The target is a WD40 repeat domain-containing protein from Planctomycetota.

Target sequence: MAKGKLVQELKEPHSDTVFGLQFSPDSTQLASCAADKLVRVWDVESGREIRKFEGHTHHVLDVAWKPDGKQLVSAGADNVLKVWDMASGEQVRTIPAHSKQVTSLRFQGTSVNVVSCGGDAQVKMFNVDNGGNVRNFPNQGDFQYSVSLPKDGSLVAAGGQDSVIRIWGTNDGQLKKQITPPGPPVTAQAKAN

Starting binder, a 63-residue minibinder: MSELEQAKQALKELEEEGKKPPETIRVGMMKIRFGEAKNKKMAERQVKVSKKILKKAIKELEQ

Backbone model:
């Protein structure tokens, strides 16, 4: 019943703006990424840093756990995705995903495929185990801020500077729907409506 | 909506009993993504930590 005020402060936080936080699949760890170019992992119970991943040469704009909880993928304003291994504490891979900032990434269900978007207006899918470009989602828009997928991974939605939400079929890469809301949504997570 | 208003709204939503948290919380450029919690204990832990992060953000924004 008692709540300690001293327990939940993360030790030595990022030295600049935090852009992303994601809980691990088993909820015991929290991954963070920030303008200080770092990806860090924290033990949720203790608030202590478990890992500090250095390697990005610019802001780290998003981070996600691989579904098995053993690796992380990060999206950098240095135009790349990086894969990090929790067990070794080392970078596994750099994927030259985009020609401008990589702003958002999400895994397709429980697969090893990640969908990313960025400042080059591209929406792409990569296999993080081999770095292969699995599919591109043709986009007539501009700068993309966010990408999202439903739990079953059947659709890809992306939103950007033109305020159009585009939805593709993940397996065929075909544009299924465009939504032009009355005002620009800050979150491009609308799938159906 | 300002970053402060976004943080306060997100905190209010997490404090509502009986409602599931959203998949993603956004405050300015910061995103908090809730993982797939395997059980209720893990889900409650994610919410508890997220509330602390939001309370800290609110305190800093009010300065």

The site centres on a target strand running from F19 to F23 and the loop after it. The binder pairs its second strand with this stretch and lays its second helix alongside. Nothing here is measured in a lab: the structures are computed, and each effect is judged from the predicted interface. Every variant is built on, and compared with, the best design so far, called the reference.

## Variant 1: G35A

With G35A, the binder is predicted to bind much more tightly. Glycine, in the loop after the second strand, only grazes the target's F23 and S24, whereas alanine rests against F23 and P25. Its methyl group probably fills a small nonpolar gap and steadies the loop. The binder's R45 also gains hydrogen bonds to the target's D26 backbone and S27, while the binder's Q46 loses its bond to S27. This becomes the reference.

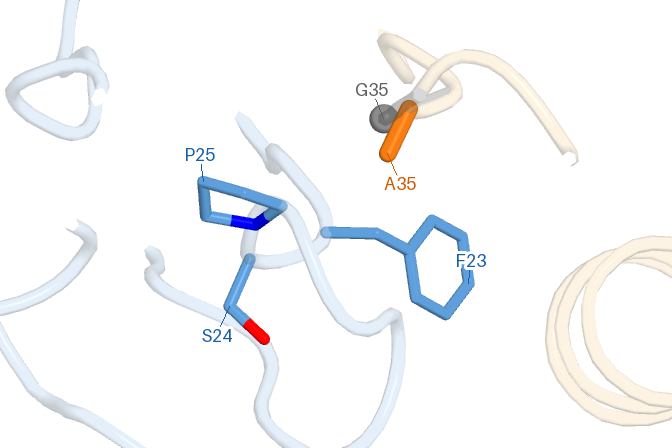
G35A beside target F23, S24 and P25, with the old side chain gray, the new one orange and target residues blue. Throughout, dashed lines are the polar contacts of just the one model drawn; the discussion ignores those that don't recur across predictions.

## Variant 2: R26D and M29K

The short version for R26D with M29K: weaker predicted binding. The binder's first-strand R26 only brushes the target, and aspartate makes no lasting contact. Loop residue M29 lies against the target's F19, but lysine merely skims L6, V7, Q8 and F23 as the binder adopts another pose. Losing a nonpolar partner for F19 may contribute.

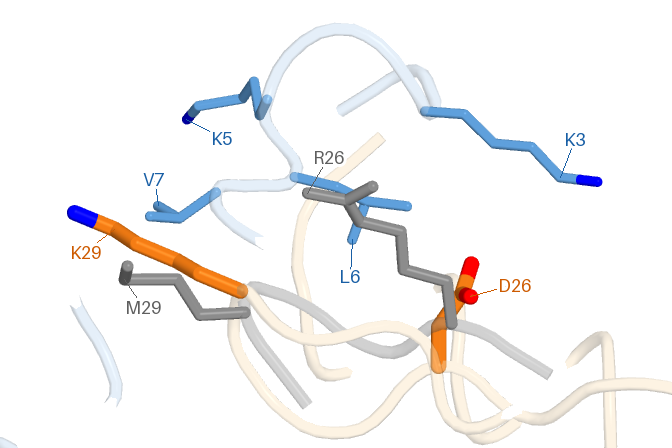
M29K and R26D with target K3, K5, L6 and V7, the old binder overlaid on the new pose.

## Variant 3: K31L

K31L yields a binder predicted to grip far less firmly than the reference. The binder's K31 makes backbone hydrogen bonds with the target's F19 and L21, plus a salt bridge to D62. With leucine, no reliable binding pose emerges. Leucine can still form backbone bonds, so the lost charge is the likely cause.

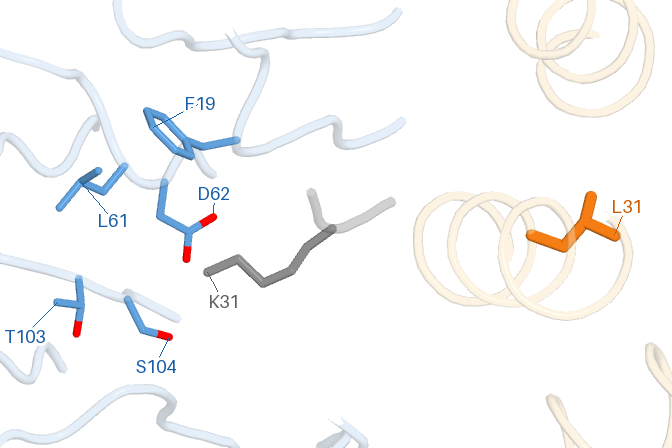
K31L overlaid on the earlier pose, with target F19, L61, D62, T103 and S104.

## Variant 4: R33K and F34R

With R33K and F34R, predicted binding is much weaker. The binder's R33 pairs with the target's L21 and F23 backbone, lies against Q22 and R106, forms a salt bridge with D62 and hydrogen bonds to the V63 backbone. Loop residue F34 just grazes the target's F23. The variant has no dependable pose. Lysine may lack arginine's reach and multiple hydrogen bond donors, but F34R could also be responsible.

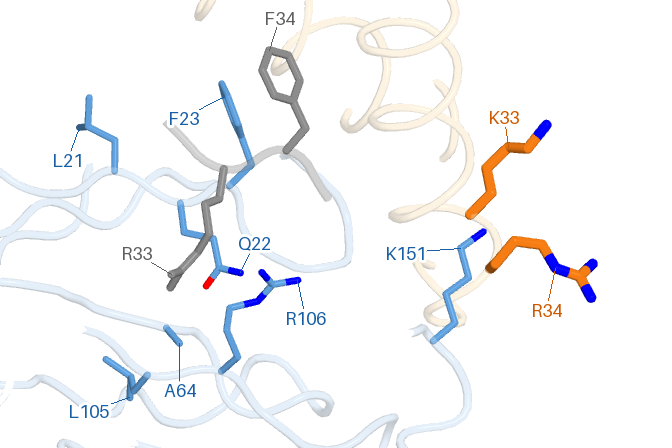
R33K and F34R overlaid on the earlier pose, with target L21, Q22, F23, L105 and R106.

## Variant 5: A35N and M42Q

The short version for A35N with M42Q: much weaker predicted binding. Asparagine trades alanine's packing for hydrogen bonds to the target's F23 and S24 backbone. In the second helix, glutamine keeps methionine's contacts with the target's D26 and S27 and adds a bond to the D26 backbone. The new bonds may not repay the cost of pulling polar groups out of water.

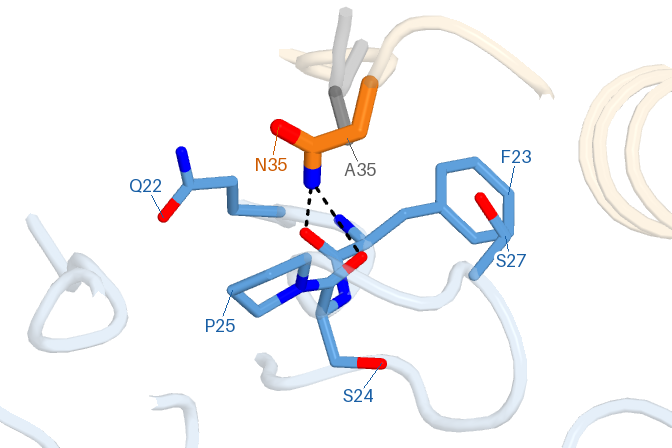
A35N beside target Q22, F23, S24, P25 and S27.

## Variant 6: M30S and K56Q

M30S with K56Q yields a binder expected to grip far less firmly, with no clear pose. In the reference, strand residue M30 packs against the target's L21, while helix residue K56 has no stable contact. Losing methionine's nonpolar bulk is the likelier explanation, though the edits are not tested separately.

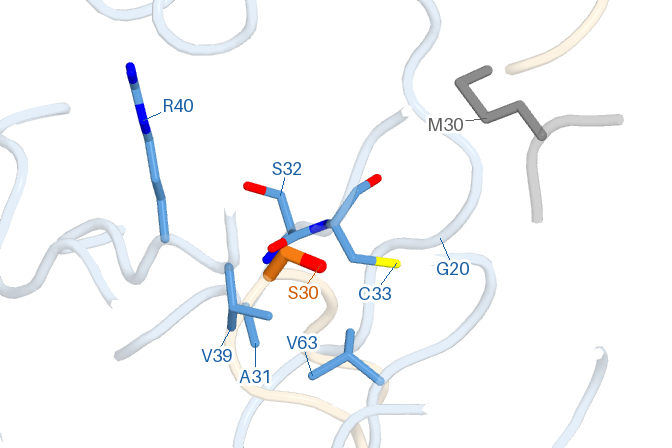
M30S overlaid on the earlier pose, with target G20, A31, S32, C33, V39, R40 and V63.

## Variant 7: A35E

With A35E, the binder is predicted to bind much less tightly. Glutamate touches the target's S24 and P25 but gives up F23. New contacts, binder F34 with target F23 and binder K56 with target Q8, do not compensate. This single edit suggests that the spot suits a small nonpolar side chain better than a long, charged one.

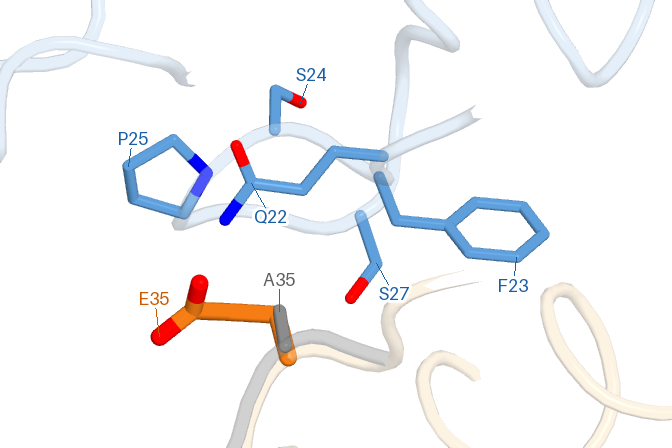
A35E beside target Q22, F23, S24, P25 and S27.

## Variant 8: M42T and R45H

The short version for M42T with R45H: a large drop in predicted binding. Both sit in the second helix. Threonine hardly reaches the target's S27, where methionine covers D26 and S27. Histidine touches the target's V44 and E45 but loses arginine's hydrogen bonds to D26 and S27. Although the binder's Q46 regains its bond to S27 and F34 settles against the target's F23, the shorter side chains seem unable to hold this loop.

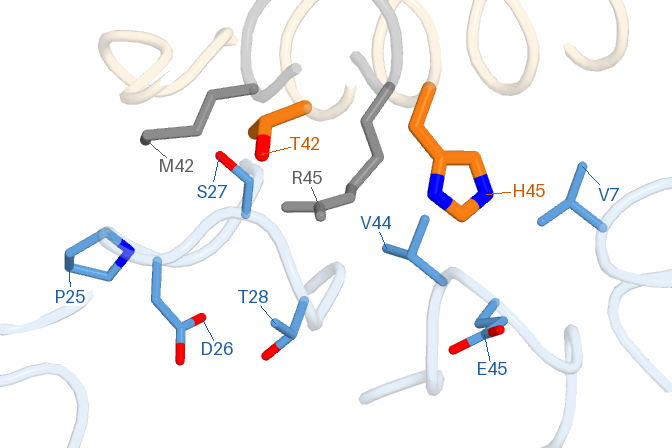
R45H and M42T with target V7, P25, D26, S27, T28, V44 and E45.

## Variant 9: R33L and I53M

R33L with I53M yields a binder predicted to grip far less firmly, and its placement is uncertain. Leucine cannot supply R33's salt bridge to the target's D62 or its bond to the V63 backbone. Methionine replaces a helix isoleucine that packs against the target's L21. The lost polar network is a plausible cause, but either edit may contribute.

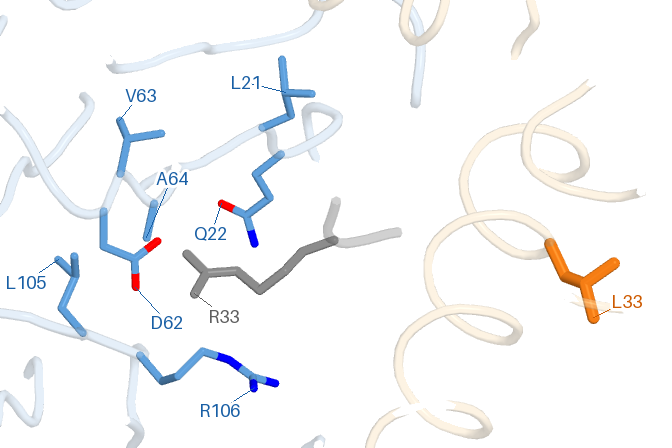
R33L overlaid on the earlier pose, with target L21, Q22, D62, V63, L105 and R106.

## Variant 10: K31P

With K31P, predicted binding is far weaker, and no trustworthy pose remains. Like leucine, proline removes the salt bridge to the target's D62. It also lacks a backbone NH, which probably disrupts strand pairing with the target's F19 and L21.

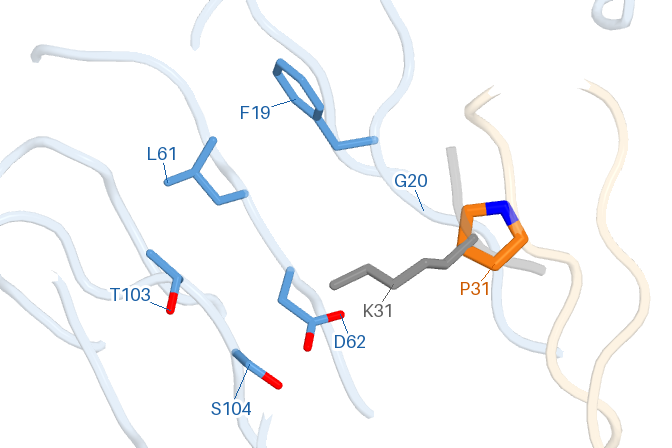
K31P with target F19, G20, L61, D62, T103 and S104.

## Variant 11: R45E and E60D

The short version for R45E with E60D: weaker predicted binding. Of arginine's contacts, glutamate keeps only the target's V44, losing the hydrogen bonds to D26 and S27 and bringing negative charge toward an acidic loop. Further along the helix, E60D removes only a glancing contact with the target's K11, so R45E seems the likelier cause.

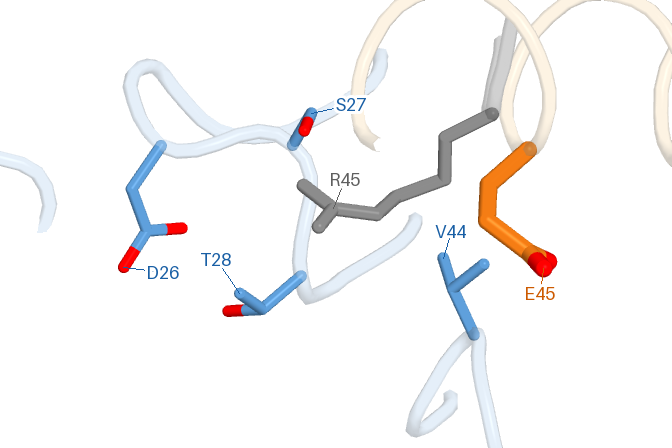
R45E with target D26, S27, T28 and V44.

## Variant 12: E17P and V49A

E17P with V49A yields a binder predicted to grip more firmly than the reference. Loop position 17 has no lasting target contact either way, and helix position 49 rests on the target's F23 as both valine and alanine. These contacts do not explain the gain. Proline might stiffen the loop, or alanine might let the helix sit closer. Both edits carry forward into the new reference.

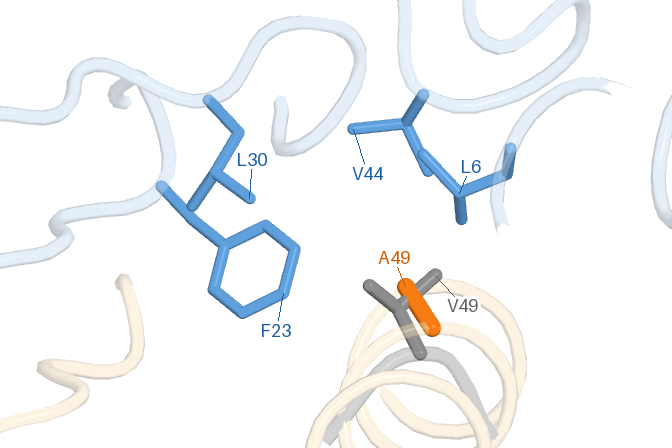
V49A with target L6, F23, L30 and V44.

## Variant 13: Q46H and A49L

With Q46H and A49L, the binder is expected to bind much less tightly and has no reliable pose. In the reference, both helix positions press against the target's F23, and Q46 also touches S27. A rigid histidine ring and a bulkier leucine may crowd this surface.

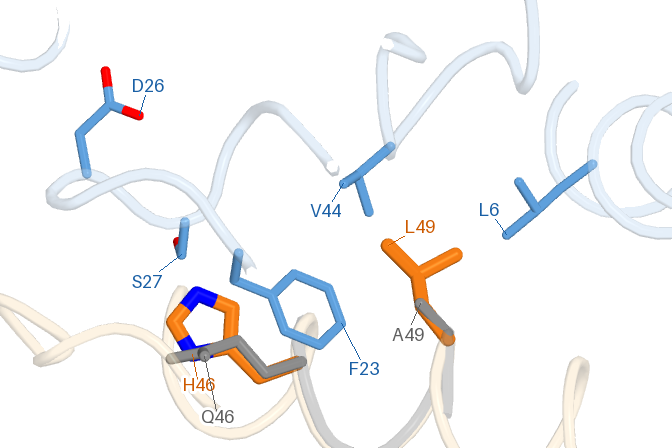
A49L and Q46H overlaid on the earlier pose, with target L6, F23, D26, S27 and V44.

## Variant 14: M30D and K52P

The short version for M30D with K52P: far weaker predicted binding, with no convincing pose. The binder's M30 packs against the target's V18 and L21, and its K52 against L6 and V7. Aspartate puts a charge on a greasy patch, and proline tends to break helices, so either could explain the loss.

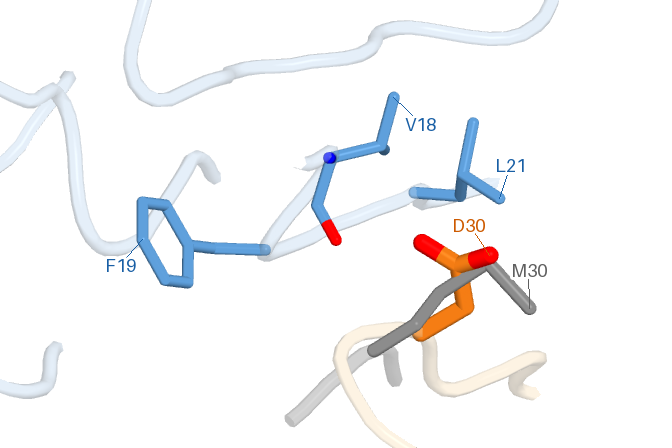
M30D overlaid on the earlier pose, with target V18, F19 and L21.

## Variant 15: E36K and I53M

E36K with I53M yields a binder predicted to grip less firmly. Loop residue E36 forms a salt bridge with the target's K151, whereas lysine only brushes P25. Methionine shifts position 53 from the target's L21 to L30. The binder's R33 gains a bond to the target's L105 backbone, apparently too little to offset the lost charge pair and altered packing.

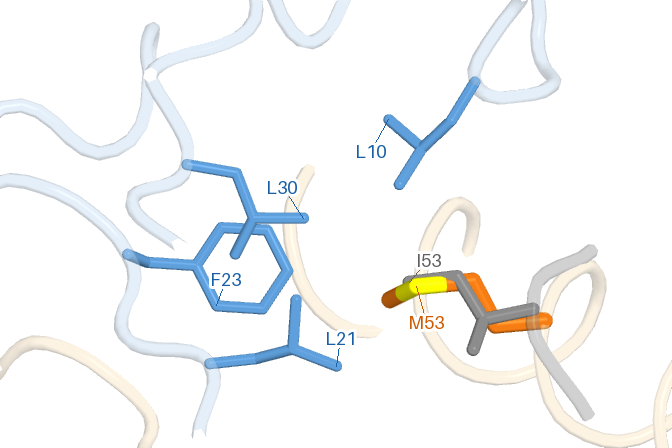
I53M with target L10, L21, F23 and L30.

## Variant 16: F34M and E60Q

With F34M and E60Q, predicted binding is weaker and the pose changes. The binder's F34 lightly touches the target's F23, while methionine lands on V18. Glutamine loses E60's faint contact with the target's K11. Such marginal contacts do not readily explain the shift.

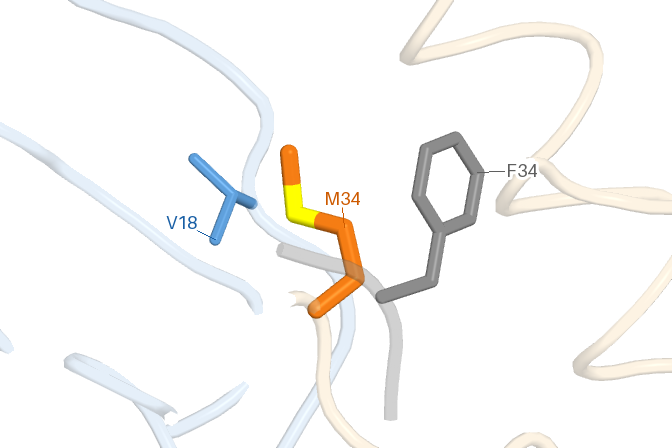
F34M with target V18, the old binder overlaid on the new pose.

## What this target wants

The best design is variant 12, carrying G35A, E17P and V49A. It has a confidently modelled interface and is predicted to bind much better than the start.

Final binder: MSELEQAKQALKELEEPGKKPPETIRVGMMKIRFAEAKNKKMAERQVKASKKILKKAIKELEQ

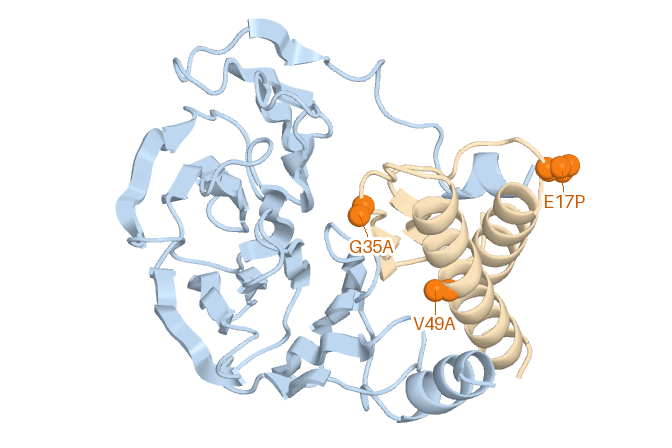
The final complex, with the target pale blue, the binder pale orange and side chains that differ from the start as orange spheres.

The predictions favor a binder strand that pairs with the target's F19, L21 and F23, with K31 and R33 reaching the target's D62. Around it, they favor nonpolar side chains at binder positions 29, 30, 32 and 53, covering the target's V18, F19 and L21. Near the target's F23, small residues fare best: alanine at binder position 35 and, less certainly, at 49. At the edges, they favor a long M42, an R45 that hydrogen bonds to the target's D26 and S27, and an acidic E36 facing the target's K151.

The predictions argue against removing the charge at binder position 31, placing larger polar residues at 35, and putting proline in the paired strand. Polar residues at 30, replacements for R33, bulk at 49 and proline in the second helix also look risky, though that evidence comes only from paired edits.